Editing an antibody Fv against a Streptomyces family I36 peptidase inhibitor

Target, the peptidase inhibitor (possibly a single domain of it): MFRKIFVVAAAATLFGLATVPAQAASGPPSGAPCSVGSTSTICFAAYGDHIWVKDTKADGHAAVGLWVYSSDLATGHYCANATGAKGGWKDCNYNMRENVQIRFRSYSRAHADDNEHWVSGTASPLFYANTGG

Starting Fv, heavy (HC) and light (LC) variable domains: VH: EVQLQQSGAELVRAGSSVKMSCKASGYTFTSYYMNWVKQRPGQGLEWIGYIRPKSGRTKYNEKFKGKTTLTVDKSSSTAYMQLRSLTSEDSAVYFCARGPTHLAGLLNDYWGQGTTLTVSS VL: DISMTQGTSSLSARLGDRVTISCRASQDIDNFLNWYQQKPDGTVSLLIYYANDLQSGVPSRFSGSGSGTDYSLTISTLEQEDIATYFCQQNYTDSGTFGGGTKLEIK

Modelled complex:
Amino acid sequence: MFRKIFVVAAAATLFGLATVPAQAASGPPSGAPCSVGSTSTICFAAYGDHIWVKDTKADGHAAVGLWVYSSDLATGHYCANATGAKGGWKDCNYNMRENVQIRFRSYSRAHADDNEHWVSGTASPLFYANTGG
Amino acid sequence: EVQLQQSGAELVRAGSSVKMSCKASGYTFTSYYMNWVKQRPGQGLEWIGYIRPKSGRTKYNEKFKGKTTLTVDKSSSTAYMQLRSLTSEDSAVYFCARGPTHLAGLLNDYWGQGTTLTVSS
Amino acid sequence: DISMTQGTSSLSARLGDRVTISCRASQDIDNFLNWYQQKPDGTVSLLIYYANDLQSGVPSRFSGSGSGTDYSLTISTLEQEDIATYFCQQNYTDSGTFGGGTKLEIK
Repeated sequence: MFRKIFVVAAAATLFGLATVPAQAASGPPSGAPCSVGSTSTICFAAYGDHIWVKDTKADGHAAVGLWVYSSDLATGHYCANATGAKGGWKDCNYNMRENVQIRFRSYSRAHADDNEHWVSGTASPLFYANTGG
Repeated sequence: EVQLQQSGAELVRAGSSVKMSCKASGYTFTSYYMNWVKQRPGQGLEWIGYIRPKSGRTKYNEKFKGKTTLTVDKSSSTAYMQLRSLTSEDSAVYFCARGPTHLAGLLNDYWGQGTTLTVSS
Repeated sequence: DISMTQGTSSLSARLGDRVTISCRASQDIDNFLNWYQQKPDGTVSLLIYYANDLQSGVPSRFSGSGSGTDYSLTISTLEQEDIATYFCQQNYTDSGTFGGGTKLEIK
């Protein structure tokens, strides 16, 4: 009946022997719920309140991830990935309320200066998730 | 208490223009689309267009392009619809209806009472 | 453009009946389907959005179901106040096309 023992490898930063570049995640963590559309994908990672957006079609339109609190459908929160279909994931970090439901989807943005309008037919399925506590 | 109060019935001559209003109260006017919907007897509901009060940006059903102009006055929380070059085909009840701009798209969660337009020859 | 078809333009039922009103889209609309009620006095209100989400204040006897191209509105126990015309609407596109309506009457 052992509790886990954490072994932390301490970095010897005083000597400057290794400068380890900050490792950015290349995509959402395993198991994150994802909504997959015809031109984009959005995933929600409850740890740290991350919205991840990928553009999956080379069509000249940015991919936009949209999320709202289920209790406030009037206030949209947007994560735009304008890096194109080969640009990988955009990670947007938020400070969401704890233990509430959100709804999220992605789409191709119809106009470069307007995250609130999408190209018809590009919206991904609407997904629900609970934020972490 | 969301309310959309529309202007009174209109009787106008063919060839003229009309401008009707939709005054909003009980919510933040600039946070919602304002949709306009036409209803002729026996034809059901027909979407005319919307305006985003925050930016003034509009989108019209192609059938109503050139016929219709949507505007807002943010200081009075009022949306307006102007119809031009009126014909008998424009005789209908016209509704304003608000909707959130997000997730549900052009969802019409609260409706005005309607404005009856009668176009006489 | 997406067309919306309500296969029944008029429906008669008795108080207490379970009533189902159907709506079909010309393409997959991914649950972007709303239901509206228009009372005889002309008043329109939202009942259901996103295929099966109940609008605040709407009685629980109303429910929505379906997916893809085929959707339904159900009234589990018909009441006198449910006499109305019911419209479906797609909002998969930003044009917001309505169905032709189903008028519900009491036998």

The site is a set of strands bearing Leu66, Val68, Arg103 and Arg105, bordered by loops that include Leu73, Glu116 and Leu126. At the start, HC His102 and HC Leu103 of CDR-H3 lie against the strands, CDR-H2 meets the Glu116 loop, and CDR-L2 meets Arg103 and Leu126. Binder residues are marked HC or LC, unmarked residues are the target's, and numbering is sequential along each chain.

Every structure here is computed, and every verdict on binding comes from a prediction, not a measurement. Each mutant is built on the incumbent, the best design so far, and compared with it.

With HC p.Tyr32Arg and LC p.Asp94Arg together, predicted binding is reduced. HC Tyr32 packs on Ala74 in the incumbent, while LC Asp94 only grazes His117 and Ser120. The mutant has no reliable pose, so there are no new contacts to read, and neither arginine can be singled out.

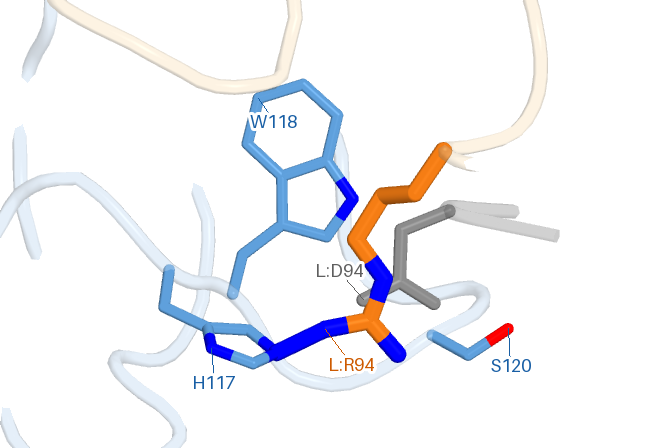
LC p.Asp94Arg near His117, Trp118 and Ser120, with the old side chain gray, the new one orange and target residues blue. Each close-up shows one of several predicted models, with close polar atoms joined by dashes; the discussion ignores those that don't recur across predictions.

LC p.Tyr50Lys leaves predicted binding reduced. The tyrosine rests on Leu126 and hydrogen-bonds to its backbone; with lysine, the Fv cannot be placed with confidence. Trading a flat ring for a flexible cation close to Arg103 is a plausible cause.

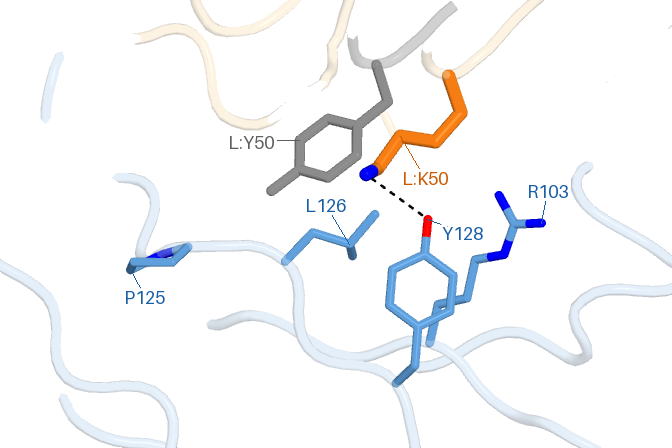
LC p.Tyr50Lys with Arg103, Pro125, Leu126 and Tyr128.

For HC p.Leu103Phe, predicted binding is essentially unchanged. The leucine packs on Val68, Leu73, Arg103 and Leu126, and its backbone bonds to Arg105. Phenylalanine gives up Leu73 and that bond but packs on Leu66 and Arg105, while HC Tyr33 gains a bond to the Glu116 backbone. The exchange appears even, and the incumbent stays.

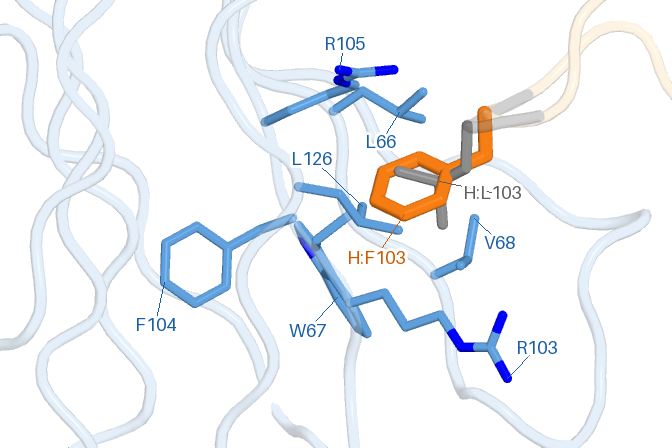
HC p.Leu103Phe with Leu66, Val68, Arg103, Arg105 and Leu126.

Pairing HC p.Arg52Gln with LC p.Asp53Trp, predicted binding is reduced. HC Arg52 lies against Glu116 and His117, and LC Asp53 makes a salt bridge with Arg103 and a hydrogen bond to Tyr128. The mutant yields no dependable pose. Each edit removes a charge that complements the nearby target surface, so either could matter.

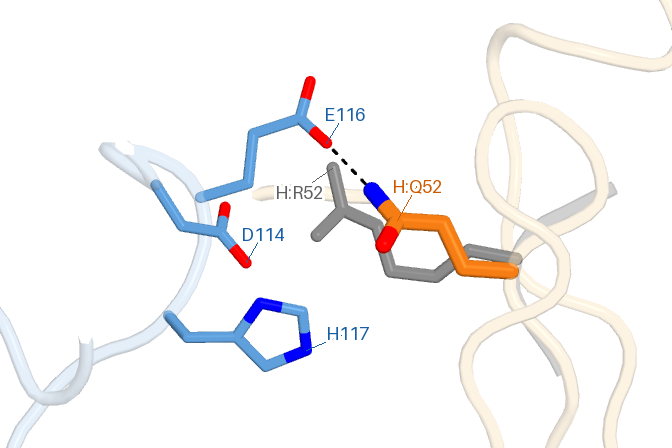
HC p.Arg52Gln with Asp114, Glu116 and His117.

HC p.Ala104Leu arrives with LC p.Tyr92Ser, and predicted binding is greatly improved. HC Ala104 has no stable contact, whereas leucine reaches Leu66, Trp67, Val68, Arg103, Phe104, Arg105 and Leu126. It seems to fill a greasy patch formed partly by the arginines' aliphatic stems. LC Ser92 gives up the tyrosine's packing on Gly121.

The neighbors adjust too: HC Thr101 bonds to Glu116, HC Leu103 meets Tyr107, and HC His102 swaps bonds to Ala74 and Tyr78 for one to the Leu73 backbone. This mutant cannot divide the credit between its edits, and both pass into the new incumbent.

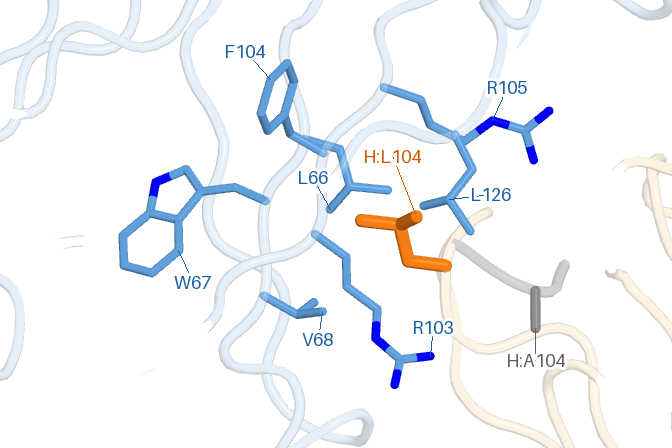
HC p.Ala104Leu with Leu66, Trp67, Val68, Arg103, Phe104, Arg105 and Leu126.

Under LC p.Tyr50His, predicted binding is improved by a wide margin. Histidine keeps the tyrosine's packing on Leu126 and adds a hydrogen bond to Arg103, and LC Asp30 settles against Pro125. A compact, probably neutral ring can both pack and accept a bond from arginine, which lysine's charged amine cannot do. The edit is kept.

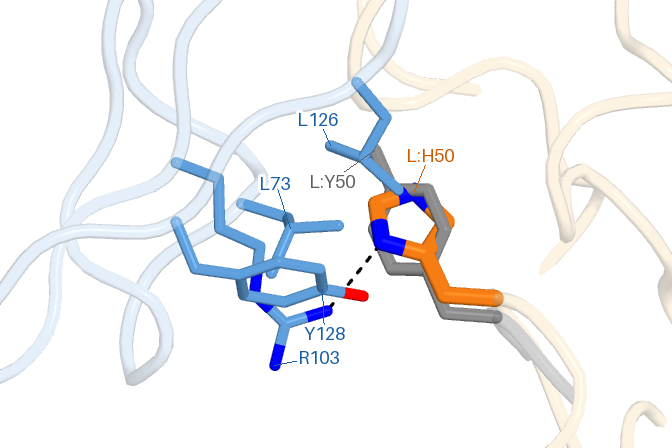
LC p.Tyr50His with Leu73, Arg103, Leu126 and Tyr128.

Combining HC p.Thr101Asn and LC p.Ser92Tyr leaves predicted binding sharply reduced. HC position 101 trades its bond to Glu116 for a backbone bond to Tyr78. LC Ser92 merely brushes Arg105, and the tyrosine finds no lasting partner. LC Asp30 gains a salt bridge with Arg105 but leaves Pro125 and the Leu126 backbone, and LC Phe32 also loses Leu126.

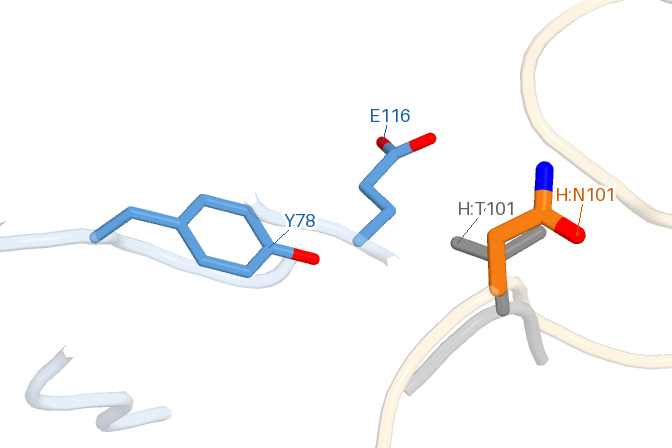
HC p.Thr101Asn with Tyr78 and Glu116.

With LC p.Ser92Tyr alone, predicted binding is greatly reduced. The ring only skims Trp118 and Gly121. Although HC Leu104 gains Leu126, LC Asp30 and LC Phe32 again lose their hold on it, and HC Leu103 loses its backbone bond to Arg105. Bulk here seems to disturb neighboring contacts, so the earlier move to serine probably helped. This edit is also enough to account for the previous outcome, leaving the effect of HC Asn101 unknown.

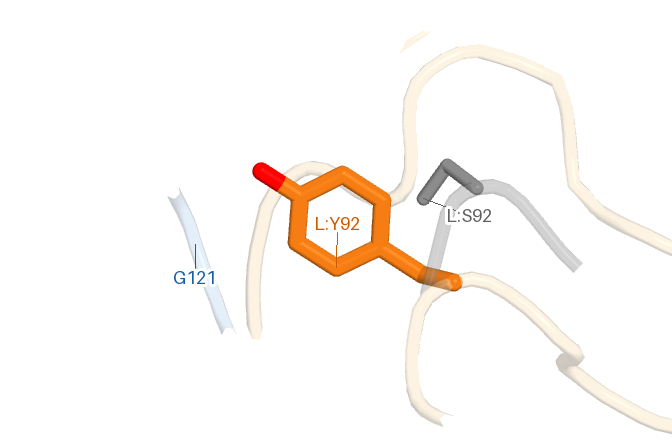
LC p.Ser92Tyr beside Gly121.

HC p.Leu103Pro also stands alone, and predicted binding is strongly reduced. Proline retains the leucine's packing on Arg105, Tyr107 and Trp118 and its backbone bond to Arg105, and adds Leu66, so the local contacts do not explain the drop. Elsewhere, LC Tyr49 gains Arg103, but HC Tyr33 loses Glu116, HC Pro100 loses Ala74 and LC Asp30 loses Pro125. Proline may constrain the loop in a way that leucine and phenylalanine do not.

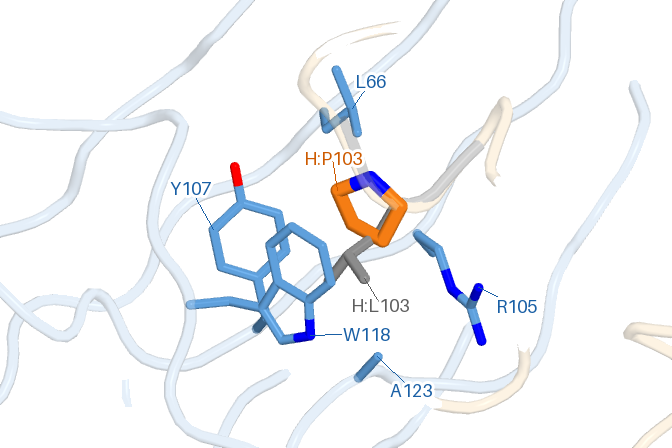
HC p.Leu103Pro with Leu66, Arg105, Tyr107, Trp118 and Ala123.

After HC p.Tyr33Phe and LC p.Phe32Asn, predicted binding is about the same. HC Phe33 still packs on Trp118 but lacks the hydroxyl to bond to the Glu116 backbone. LC Asn32 makes only glancing contact with Arg105 and Leu126, where phenylalanine packs. Those contacts look dispensable here, though the edits are not kept.

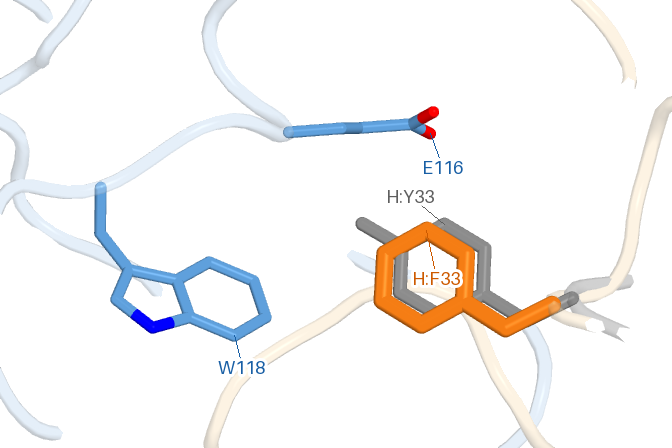
HC p.Tyr33Phe with Glu116 and Trp118.

Given HC p.Leu104Glu, predicted binding is heavily reduced. The leucine's packing across the strands vanishes, and glutamate scarcely reaches Leu126. The pose shifts, pulling HC Leu103 off Tyr107 and Trp118 and HC Pro100 off Ala74. Despite the nearby arginines, this spot seems to need a hydrophobic side chain, probably because burying a carboxylate against Leu66 and Val68 is costly.

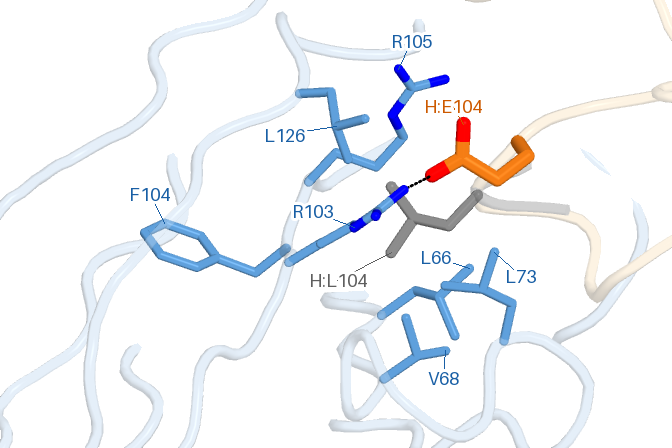
HC p.Leu104Glu with Leu66, Val68, Arg103, Phe104, Arg105 and Leu126.

When HC p.Pro100Ile accompanies HC p.Leu104Ile, predicted binding is far reduced from the incumbent's. The packing of HC Pro100 on Ala74 and of HC Leu104 on the strands dwindles to faint contacts. The pose moves, HC Leu103 takes over Leu66 and Val68, and the bonds from HC Thr101 to Glu116 and HC His102 to Leu73 disappear. Isoleucine's branch near the backbone may fit poorly, or the loop may need its proline; the pair cannot distinguish these.

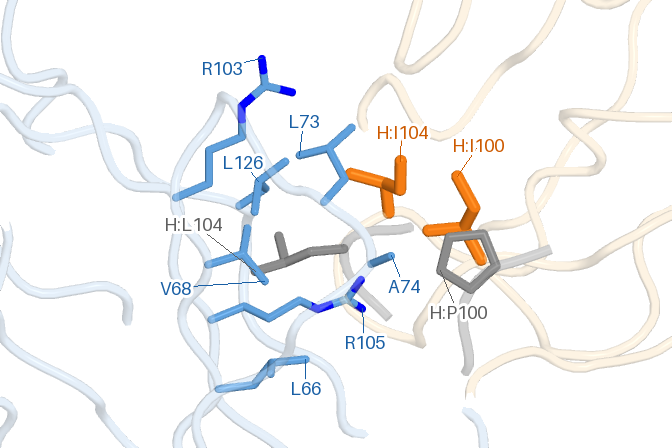
HC p.Leu104Ile and HC p.Pro100Ile with Leu66, Val68, Leu73, Ala74, Arg103 and Arg105.

With LC p.Asp30Thr and LC p.Asn91Ala, predicted binding is improved. LC Thr30 packs on Pro125 and bonds to the Leu126 backbone, just as aspartate does. LC Ala91 lightly touches Arg105, where asparagine has no steady contact. LC Ser92 gains a backbone bond to Arg105, while HC Leu104 loses Arg103. The smaller alanine may let CDR-L3 approach, and neutral threonine may better suit a nonpolar edge. Neither is tested alone, and both join the incumbent.

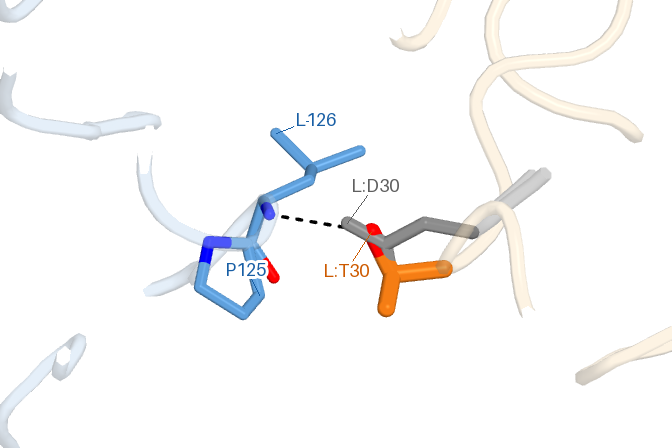
LC p.Asp30Thr with Pro125 and Leu126.

HC p.Gly105Val plus LC p.Phe32Tyr leaves predicted binding greatly reduced. Valine packs on Leu73, which glycine hardly reaches, and tyrosine keeps the ring's packing while adding bonds to Arg105 and the Ser124 backbone. However, LC Thr30 loses Pro125 and Leu126, and LC His50 loses Leu73. Either enlarged side chain may be displacing a useful neighbor.

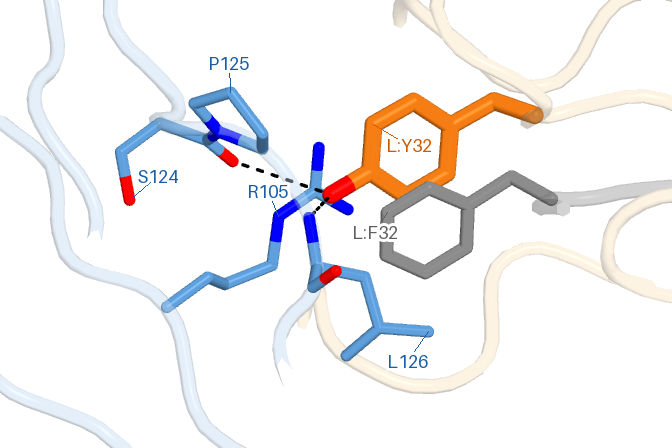
LC p.Phe32Tyr with Arg105, Ser124, Pro125 and Leu126.

For HC p.Thr101Trp with LC p.Asp94Met, predicted binding is sharply reduced. Tryptophan gives up the threonine's bond to Glu116 and only grazes Leu73 and Ala74. Methionine packs on Trp118 but loses the aspartate's bond to it. In the shifted pose, HC Leu103 moves onto Leu66, Val68 and Leu126, HC Tyr33 leaves Glu116 and Trp118, and HC Arg52 loses its salt bridge with Asp114. The pair appears to loosen the polar hold on this loop.

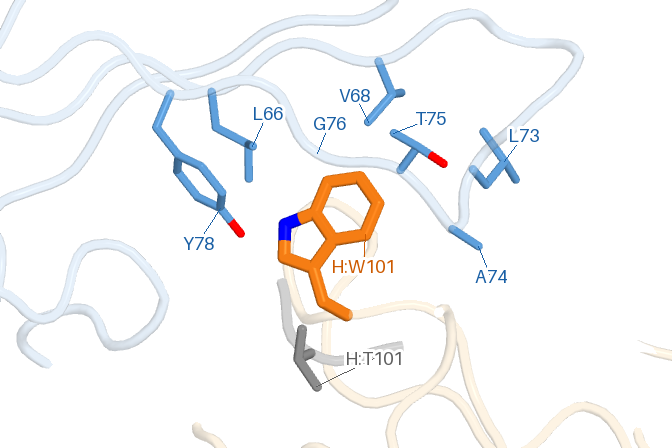
HC p.Thr101Trp with Leu66, Val68, Leu73, Ala74 and Tyr78.

LC p.Phe32Asn is paired with LC p.Tyr49Arg, and predicted binding is effectively unchanged. LC Asn32 keeps Leu126 but loses Arg105, and LC Arg49 packs on Leu73 as tyrosine does, presumably through its aliphatic stem. HC His102 gains a bond to Ala74 and HC Leu104 regains Arg103, while HC Leu103 stops packing on Arg105. Neither ring seems essential, and the incumbent stands.

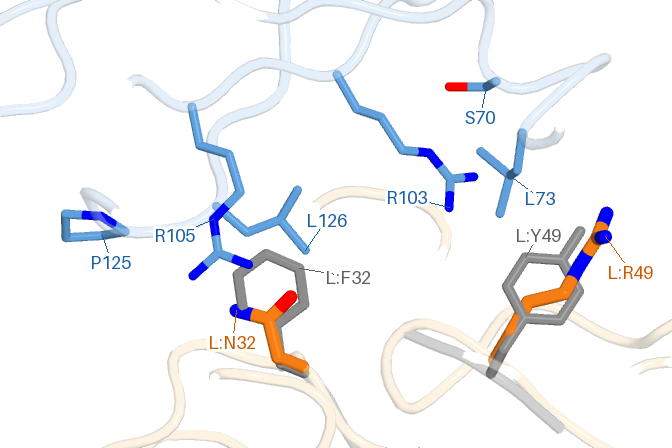
LC p.Phe32Asn and LC p.Tyr49Arg with Leu73, Arg103, Arg105 and Leu126.

With HC p.Gly105Arg and LC p.Asp53Trp, predicted binding is severely reduced. A long cation replaces the glycine beside Leu73, and tryptophan removes the carboxylate that pairs with Arg103. No trustworthy pose emerges. Both positions also figure in earlier pairs that fare worse, so the cause remains unassigned.

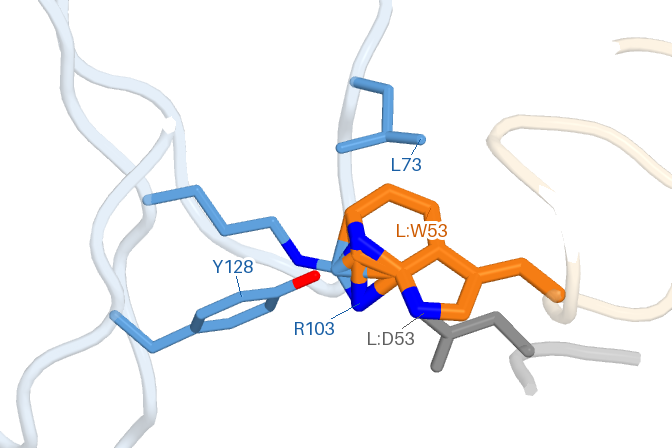
LC p.Asp53Trp with Leu73, Arg103 and Tyr128.

The best design overall carries HC p.Ala104Leu with LC p.Asp30Thr, LC p.Tyr50His, LC p.Asn91Ala and LC p.Tyr92Ser. Its modelled interface is confident, and its predicted binding is greatly improved over the start.

Final sequence: VH: EVQLQQSGAELVRAGSSVKMSCKASGYTFTSYYMNWVKQRPGQGLEWIGYIRPKSGRTKYNEKFKGKTTLTVDKSSSTAYMQLRSLTSEDSAVYFCARGPTHLLGLLNDYWGQGTTLTVSS VL: DISMTQGTSSLSARLGDRVTISCRASQDITNFLNWYQQKPDGTVSLLIYHANDLQSGVPSRFSGSGSGTDYSLTISTLEQEDIATYFCQQASTDSGTFGGGTKLEIK

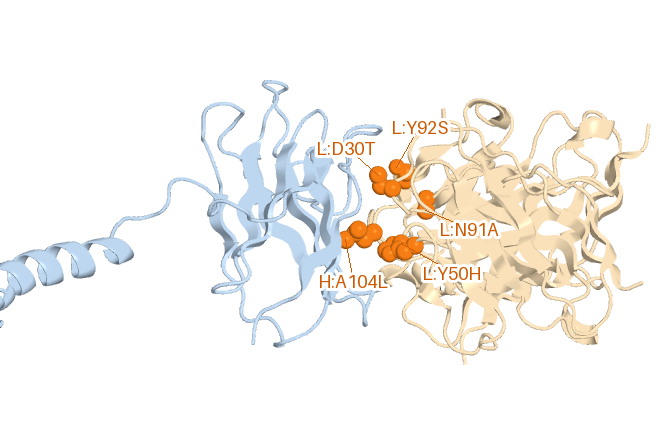
The whole final complex, with the target pale blue, the binder pale orange and side chains that differ from the start as orange spheres.

The predictions favor a hydrophobic CDR-H3 tip on the target's strands. Leucine at HC 104 covers Leu66, Val68 and their neighbors, HC Leu103 spans Arg105, Tyr107 and Trp118, and HC His102 holds the Leu73 loop. On the light chain, they favor histidine at LC 50 between Leu126 and Arg103, and a small serine at LC 92, whose backbone can reach Arg105. LC Thr30 and LC Ala91 are favored as a pair.

The favored design surrounds this core with complementary polar groups: LC Asp53 for Arg103, HC Arg52 and HC Arg57 for the acidic loop bearing Asp114 and Glu116, HC Thr101 for Glu116, and LC Asp94 for Trp118. Their individual worth is uncertain, since any edits to them come in pairs. HC 33, LC 32 and LC 49 appear more tolerant.

The predictions disfavor glutamate at HC 104, proline at HC 103, lysine at LC 50 and tyrosine at LC 92. On the weaker evidence of paired edits, they also argue against isoleucines at HC 100 and HC 104, enlarging HC Gly105, and giving up the LC Asp53 salt bridge.